# Mutating a nanobody against a polyubiquitin-like protein

The nanobody covers a surface made mostly of loops on a polyubiquitin-like protein from Protostomia. Two tyrosines, a proline and a leucine lie there among charged and polar side chains, with a short helix and a strand bordering the patch.

Target sequence: MNIFIFFTLVLLITKNADSMQIFVESQTGEIITLQVHPADTIESVKQQIQNEKGIPADQQKMIHRGYPLEDSLTLVDYNIKEESTLYLKN

Starting nanobody: QVQLAESGGGLVQAGGSLRLSCAASGRNSPFDFMGWFRQAPGKERDFVAGIVRKGDLTYYADSVKGRFTITRDNYKNTLYLQMDSLKPEDTAVYYCKGDNERGGSNDDSGVWGQGTLVTVSS

Predicted structure:
């Protein structure tokens, strides 16, 4: 591996270091683990759940700290961080 | 400990307006998230409006969009809900809630006020 290729790989790894793991607890008690980015919108998180679990995004009601989450706002807008748990009502 | 106290409730005729206040008391009490919830007789407590301190981002339940306005006064550490075009179905006890960011926090970590009654007569 030449030093240029190694340097490029390190830069790519550091760009991905902003991703984080969060948990979504369903009404049945199932825990869904998601890999997300703080800049992701609530809508994009709902789409990720739809893709992984088949729950239609427009039927998902995401709740954090008792607050229903607005689709157009981001995880960072709500200060949702690594290992946070969101609650899903569907 | 921080405490929240709601005021401004009362009896109003349909089409009228009220402004609710929620005063936070205690040292060093800015909340990261604040909101209004309401509980009608025999119903569960429902979300009304919220404000995120970062960027003062506001959002509303569909049933109140365009009629209610949430604002915050950081100097007074007070949350407001301006309620216009009131309807009988807005009758409820209105609660203020405040939450702070905490790593690993669950959904039950907030501070609630004791509530203020709003009655809208037709």
């Amino acid at each position: 591996m030449n030093i240029f290729i190694f340097f490029t790989l390190v830069l790519l790894i550091t760009k991905n270091a902003d991703s984080m793991q969060i948990f979504v607890e369903s009404q049945t008690g199932e825990i869904i683990t998601l890999q997300v980015h703080p800049a992701d919108t609530i809508e994009s998180v709902k789409q990720q759940i739809q893709n992984e679990k088949g729950i239609p995004a427009d039927q998902q009601k995401m709740i954090h700290r008792g607050y229903p989450l607005e689709d157009s706002l981001t995880l960072v807008d709500y200060n949702i961080k690594e290992e946070s748990t969101l609650y899903l009502k569907n | 400990q921080v405490q929240l106290a709601e005021s401004g409730g009362g009896l109003v005729q349909a089409g009228g307006s009220l402004r609710l206040s929620c005063a936070a008391s205690g040292r060093n009490s800015p909340f990261d998230f604040m909101g209004w919830f309401r509980q009608a007789p025999g119903k569960e407590r429902d979300f009304v409006a919220g404000i995120v301190r970062k960027g003062d981002l506001t959002y509303y339940a569909d049933s109140v969009k365009g009629r209610f306005t949430i604002t915050r006064d950081n100097y007074k550490n007070t949350l407001y809900l301006q309620m216009d075009s009131l309807k009988p179905e807005d009758t409820a006890v209105y609660y203020c809630k405040g939450d702070n960011e905490r790593g690993g926090s669950n959904d039950d970590s907030g501070v609630w006020g004791q509530g203020t009654l709003v009655t809208v007569s037709s």

All structures here are predicted, and each outcome comes from comparing modelled interfaces, not from measurement. Each step mutates the running best, and a mutation is carried forward only where stated. Numbering is sequential along each chain, with no antibody scheme, and residues belong to the binder unless marked as the target's.

## 1. Tyrosine in place of Ser105

Ser105, in CDR3, only grazes target Arg65. With tyrosine there, the variant underperforms the starting design in silico. It has no reliable placement on the target, so contacts cannot explain the result.

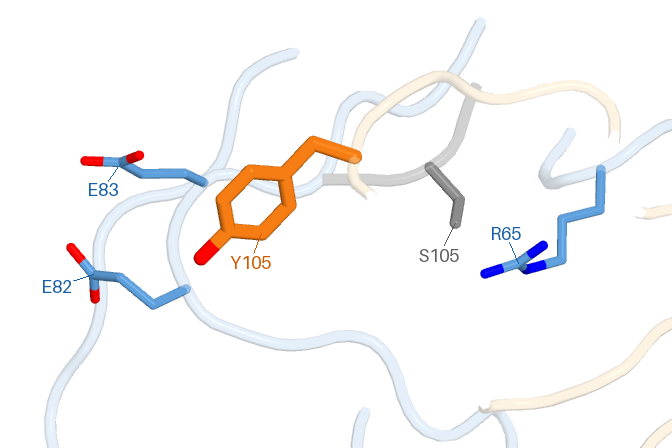
Tyrosine (orange) in place of Ser105 (gray), with the variant laid onto the earlier pose near target Arg65, Glu82 and Glu83 (blue). Each close-up shows one of several predicted models, with close polar atoms joined by dashes; the text follows the consensus of the predictions, so the two can differ.

## 2. Glutamate in place of Lys54

This mutation reverses a charge in CDR2, where Lys54 has no lasting contact with the target. It is predicted to impair binding. The binding mode becomes uncertain, and one possible reason is that an acid sits poorly in a loop facing target Asp77.

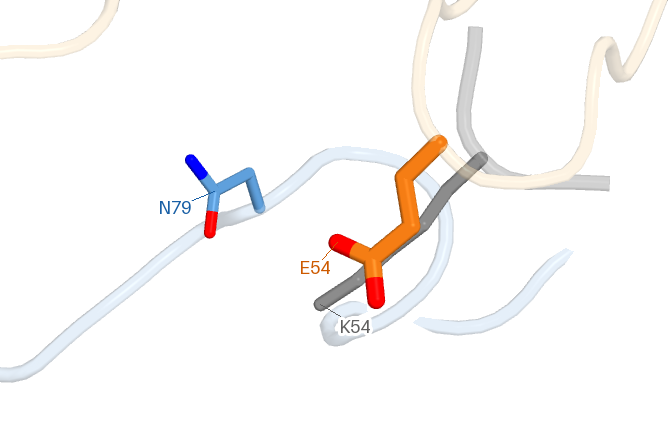
Glutamate in place of Lys54, with target Asn79.

## 3. Tyrosine in place of Phe33

Phe33, in CDR1, rests against target Arg65, Tyr67, Tyr78 and Asn79. Adding a hydroxyl to its ring is predicted to improve binding, and this variant becomes the running best.

Tyr33 lies against target His64, Arg65, Tyr67 and Asn79 and hydrogen-bonds to the backbone of target Tyr78 and Asn79. Among other shifts, binder Lys65 gains a salt bridge to target Glu70. The hydroxyl probably helps by pairing with backbone groups that phenylalanine cannot satisfy.

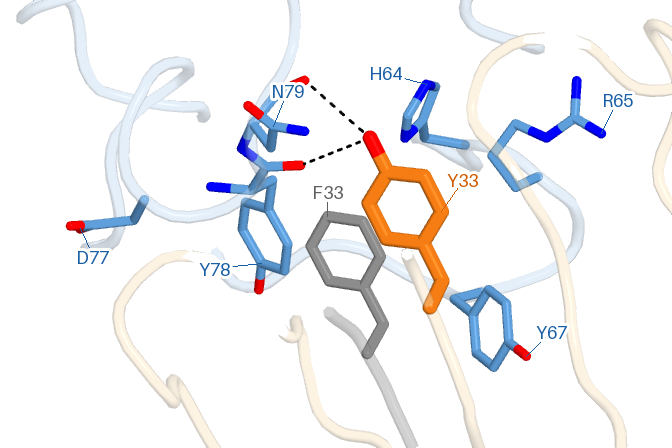
Tyrosine in place of Phe33, with target His64, Arg65, Tyr67, Tyr78 and Asn79.

## 4. Isoleucine in place of Gly55

Gly55, in CDR2, makes no consistent contact with the target. The isoleucine variant is expected to be a much weaker binder. No dependable complex emerges, perhaps because the turn needs backbone angles that are easy for glycine and hard for a β-branched residue.

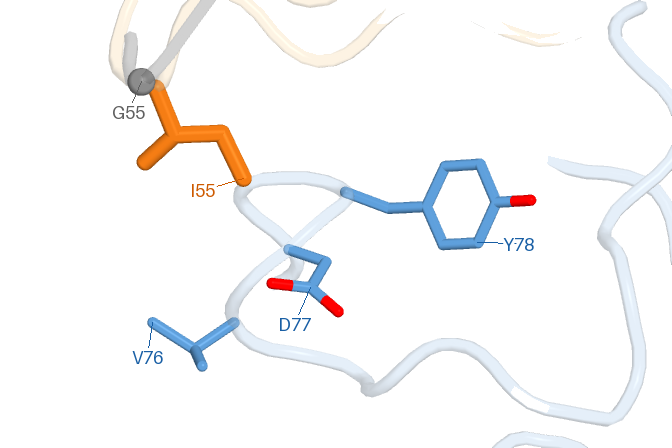
Isoleucine in place of Gly55, overlaid on the earlier pose, with target Val76, Asp77 and Tyr78.

## 5. Aspartate in place of Gly110

Gly110 sits late in CDR3, without a regular partner on the target. Aspartate here is predicted to destabilize the complex. It merely brushes target Arg65, and Tyr33 loses contact with target His64. The new charge forms no salt bridge, and the loop may miss glycine's flexibility.

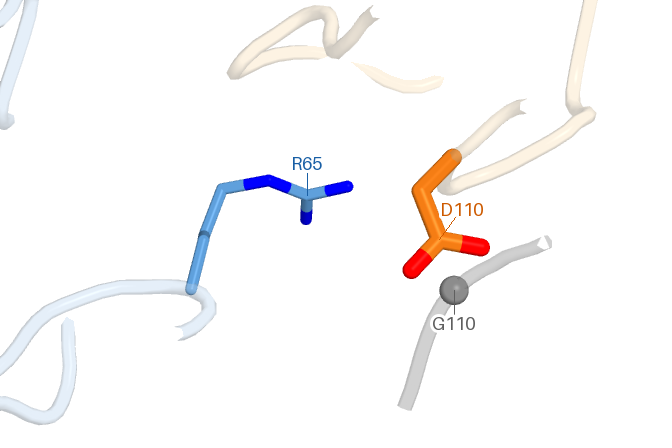
Aspartate in place of Gly110, with target Arg65.

## 6. Valine in place of Lys97 and methionine in place of Asn106

In CDR3, Lys97 hydrogen-bonds to the backbone of target Arg65 and, through its own backbone, to target Tyr67. Asn106 has no persistent contact. The double mutant underperforms by a wide margin in silico and cannot be placed with confidence. Valine cannot supply lysine's side-chain hydrogen bond, a plausible cause, but the two mutations are not tested apart.

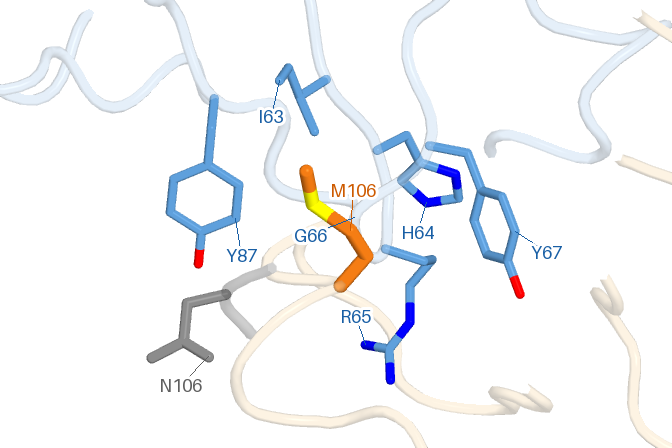
Methionine in place of Asn106, overlaid on the earlier pose, with target Ile63 through Tyr67 and Tyr87.

## 7. Tyrosine in place of Ser105

The mutation from step 1 now meets a binder carrying Tyr33, in which Ser105 still just skims target Arg65. The result is expected to be a weaker binder. This time the ring settles against target Thr85, and Tyr59 gains contact with target Glu70. These added contacts do not explain the decline, though fitting the ring may strain CDR3.

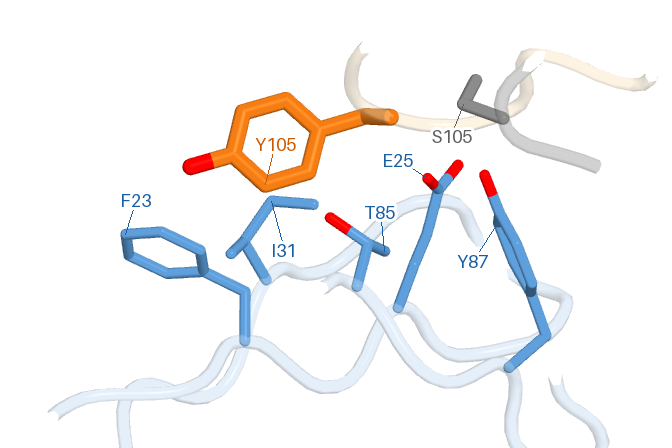
Tyrosine in place of Ser105, with the old binder laid onto the new pose, near target Phe23, Thr85 and Tyr87.

## 8. Lysine in place of Glu101 and histidine in place of Ser105

Glu101, in CDR3, lightly touches target Arg65, Asn79, Lys81 and Ser84, while Ser105 grazes target Arg65. Together the mutations are predicted to impair binding severely, and they leave the pose unresolved. Lysine could be repelled by target Arg65 and Lys81, although the histidine may also contribute.

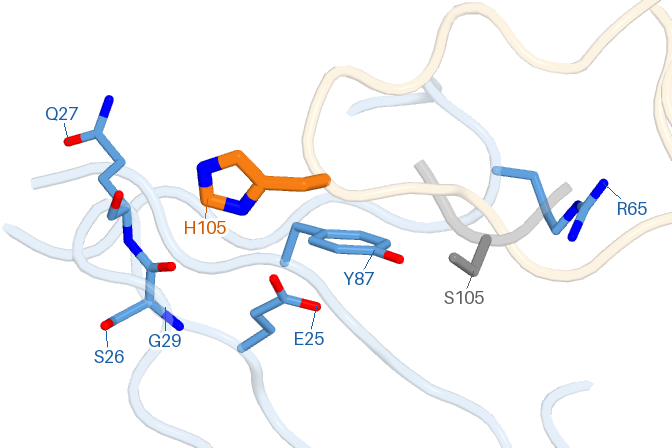
Histidine in place of Ser105, overlaid on the earlier pose, with target Glu25, Gln27, Arg65 and Tyr87.

## 9. Tryptophan in place of Leu57

Leu57, in CDR2, nestles against target Leu73, Asp77 and Tyr78. Tryptophan is predicted to destabilize the complex greatly. There is no trustworthy pose to inspect, but the indole is probably too large for the space that leucine fills.

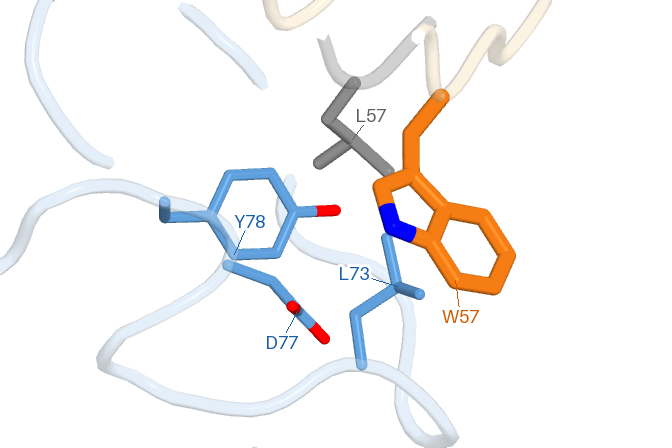
Tryptophan in place of Leu57, with target Leu73, Asp77 and Tyr78.

## 10. Lysine in place of Tyr33

Tyr33 contacts target His64, Arg65, Tyr67 and Asn79 and bonds to the backbone of target Tyr78 and Asn79. In silico, lysine underperforms it. Lys33 still touches target Tyr67 and bonds to the backbone of target Tyr78, but it brings a positive charge close to target Arg65, which loses its hydrogen bond to the backbone of binder Asn100. Repulsion is the likely cost.

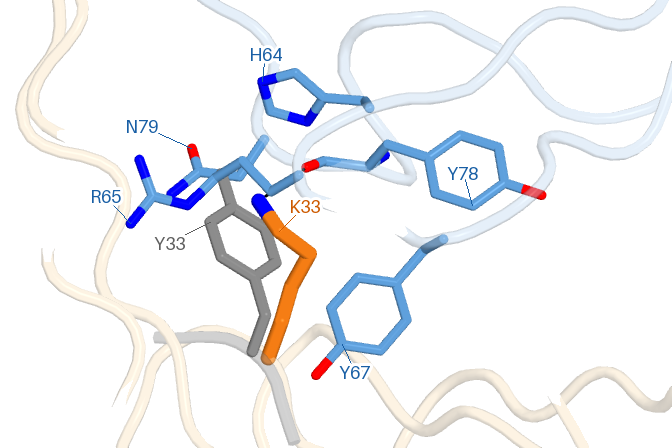
Lysine in place of Tyr33, with target Arg65, Tyr67 and Tyr78.

## 11. Leucine in place of Tyr33

This mutation removes both the ring beside target Arg65 and Tyr67 and the hydroxyl that bonds to the target backbone. The variant outperforms the running best in silico, and Leu33 is carried forward.

Leucine sits against target Tyr67 and Tyr78. Its neighbour Asp32 now hydrogen-bonds to target Asn79 and Val52 reaches target Asp77, while binder Lys65 loses its salt bridge. A compact hydrophobic side chain may let CDR1 settle better, with Asp32 taking over the polar role. The hydrogen bonds gained in step 3 therefore seem dispensable.

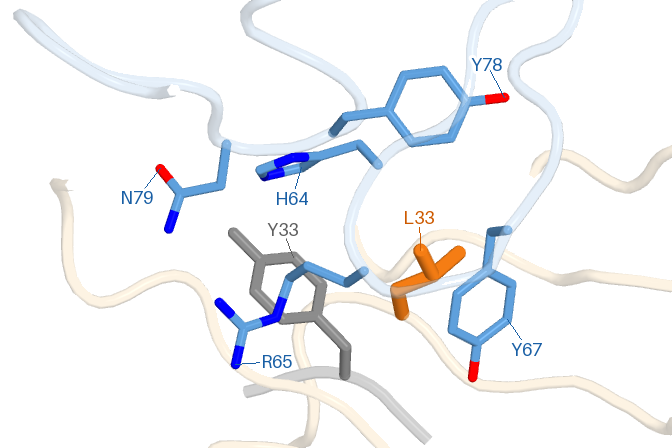
Leucine in place of Tyr33, with target Arg65, Tyr67, Tyr78 and Asn79.

## 12. Leucine in place of Gly35

Gly35, at the end of CDR1, hydrogen-bonds through its backbone to target Tyr67. A far weaker binder is expected with leucine. The new side chain touches that tyrosine, but the bond disappears, as do those from the Lys97 backbone to target Tyr67 and from Tyr59 to the backbone of target Pro68. Glycine apparently leaves room that the target's ring needs.

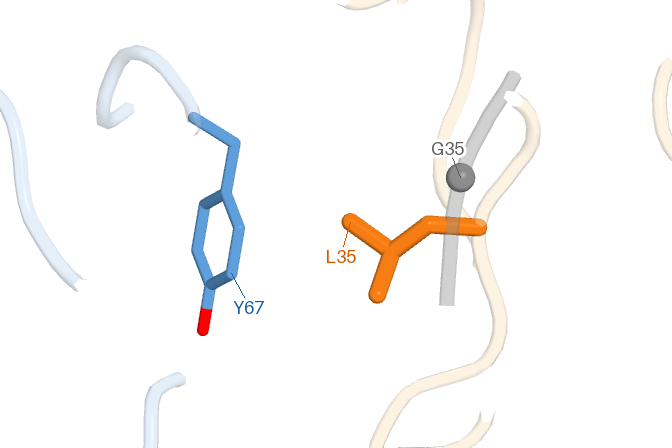
Leucine in place of Gly35, with target Tyr67.

## 13. Aspartate in place of Glu101

In the running best, Glu101 forms a salt bridge with target Arg65, hydrogen-bonds to target His64 and Ser84, and lies along target Asn79, Ile80 and Lys81. Shortening it by one methylene is predicted to impair binding. Aspartate keeps the hydrogen bonds but loses the salt bridge and the packing, which suggests that reach matters as well as charge.

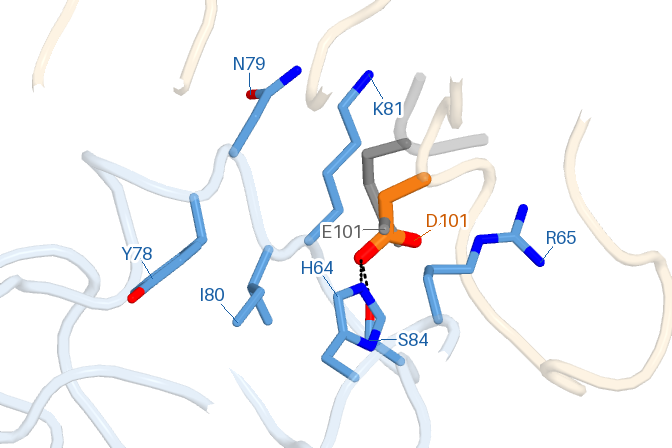
Aspartate in place of Glu101, with target His64, Arg65, Lys81 and Ser84.

## 14. Aspartate in place of Gly110

With Leu33 present, Gly110 comes just within reach of target Arg65. Aspartate now underperforms heavily in silico. It finds no stable partner, Ser109 loses its hydrogen bond to target Arg65, and Glu101 parts from target Lys81. As in step 5, the harm seems indirect, perhaps through a change in the shape of CDR3.

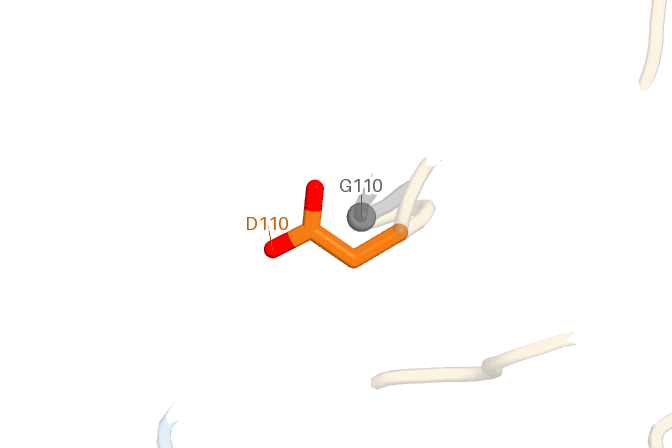
Aspartate in place of Gly110, with no target residue close enough to draw.

## 15. Proline in place of Gly104

Gly104, in CDR3, makes glancing contact with target Glu83, Ser84 and Thr85. The mutation is predicted to destabilize the complex. Proline does not stay in touch with the target, and Ser109 and Glu101 lose the same contacts as in step 14. Its rigid ring probably restricts a loop that needs to bend here.

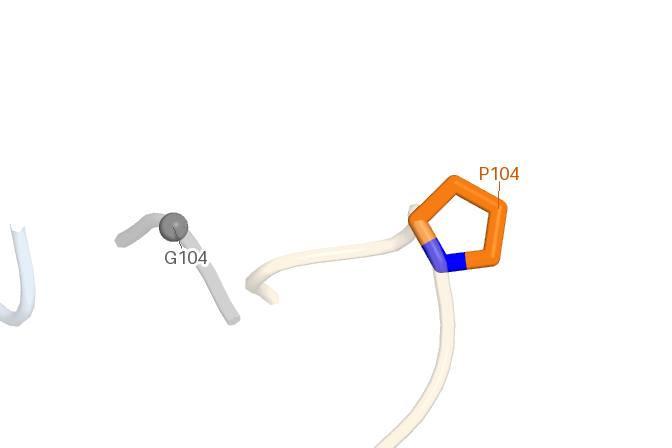
Proline in place of Gly104, with the old binder laid onto the new pose and no target residue near enough to draw.

## 16. Asparagine in place of Asp32

Asp32 touches target Asn79 and hydrogen-bonds to it. Its neutral counterpart is expected to give a weaker binder. Asn32 keeps the contact without the bond, Asp99 leaves target Tyr67, and Glu101 loses target Lys81 and Ser84. The carboxylate is likely the better hydrogen-bond acceptor here.

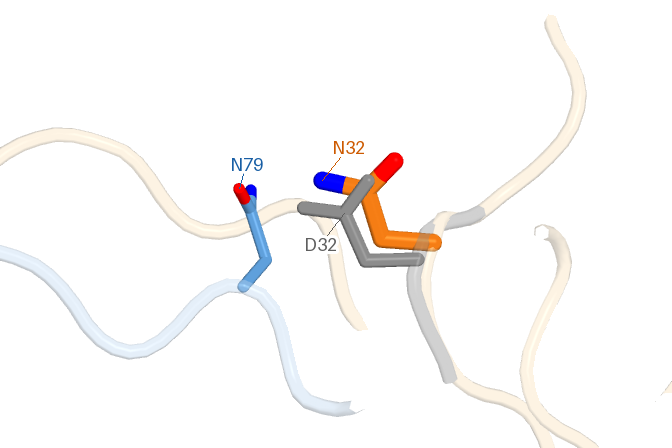
Asparagine in place of Asp32, with target Asn79.

## 17. Glycine in place of Asn106 and phenylalanine in place of Ser109

Both CDR3 residues face target Arg65: Asn106 brushes it and Ser109 hydrogen-bonds to it. The pair of mutations is predicted to stabilize the complex, and both enter the running best.

Gly106 makes a backbone-to-backbone hydrogen bond with target Arg65, while Phe109 has no sustained target contact. The arginine also gains a salt bridge with Asp32 and contact with Leu33, though it parts from Asp99, and Glu101 loses its bond to target His64. The loops seem to rearrange favourably around the arginine, but neither mutation can be credited alone.

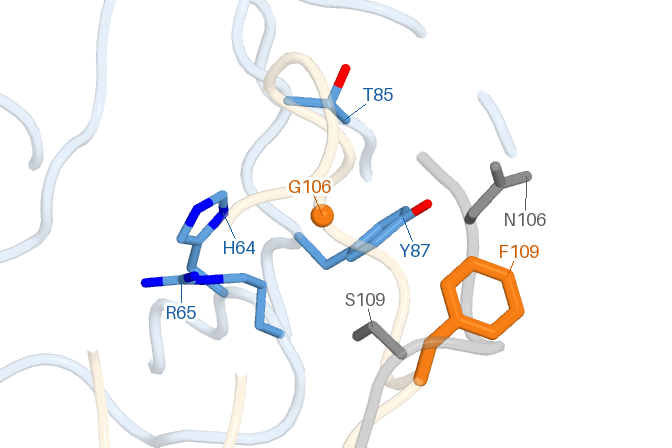
Glycine in place of Asn106 and phenylalanine in place of Ser109, with the old binder laid onto the new pose, near target His64, Arg65, Thr85 and Tyr87.

## 18. Leucine in place of Val52

Val52, in CDR2, fits against target Asp77 and Tyr78. Leucine is predicted to impair binding sharply. It touches the same residues, but Asp32 and Leu33 lose hold of target Arg65, and Tyr59 leaves target Leu73. The longer side chain may act as a wedge that shifts the neighbouring loops.

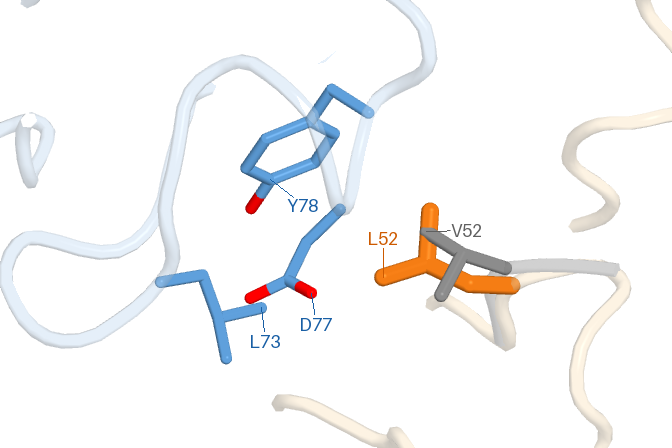
Leucine in place of Val52, with target Leu73, Asp77 and Tyr78.

## 19. Glutamine in place of Leu33 and aspartate in place of Glu101

Leu33 lies against target Arg65 and Tyr67, while Glu101 touches target Asn79 and forms a salt bridge with target Lys81. This variant is expected to be a much weaker binder. Gln33 retains only target Tyr67, Asp101 scarcely reaches the target, and the salt bridge between Asp32 and target Arg65 disappears. Step 13 suggests that the shorter acid contributes, but glutamine's share is unknown.

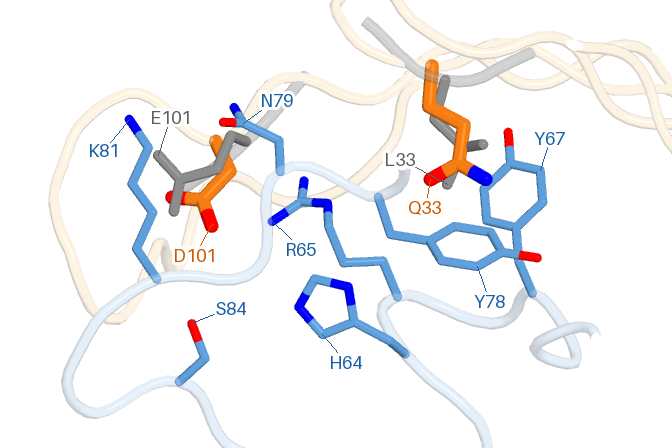
Glutamine in place of Leu33 and aspartate in place of Glu101, with target Arg65, Tyr67, Asn79 and Lys81.

## What the target wants from a binder

The best design overall comes from step 17, with leucine in place of Phe33, glycine in place of Asn106 and phenylalanine in place of Ser109. It far outperforms the starting nanobody in silico, and its interface is predicted with confidence.

Final nanobody: QVQLAESGGGLVQAGGSLRLSCAASGRNSPFDLMGWFRQAPGKERDFVAGIVRKGDLTYYADSVKGRFTITRDNYKNTLYLQMDSLKPEDTAVYYCKGDNERGGSGDDFGVWGQGTLVTVSS

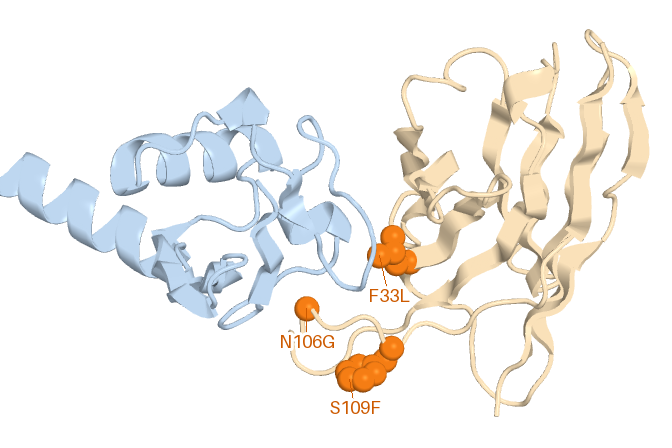
The whole final complex, with the target pale blue, the binder pale orange and the side chains that differ from the start as orange spheres.

The predictions favor a binder that surrounds target Tyr67 with Leu33, Lys97, Asp99 and the framework residues Phe37 and Phe47, while Gly35 leaves room for the ring. At position 33 they prefer leucine to tyrosine, and tyrosine to phenylalanine or lysine. Over target Leu73, Asp77 and Tyr78, they favor the modest hydrophobic side chains of Val52 and Leu57, alongside Tyr59.

Around this core, the favored polar contacts pair Asp32 with target Arg65 and Asn79, and a full-length glutamate at 101 with target Lys81. Lys97 and Gly106 bond to the backbone of target Arg65, with Gly106 tested only alongside Phe109. Gly104 and Asp107 bond to target Thr85 and Tyr87, respectively.

The predictions argue against extra bulk at binder positions 35, 52, 57 and 105, positive charge near target Arg65, and an acid at 54. They also disfavor neutralizing Asp32, shortening Glu101, and the replacements tried for Gly55, Gly104 and Gly110, glycines that seem to matter even when they hardly touch the target.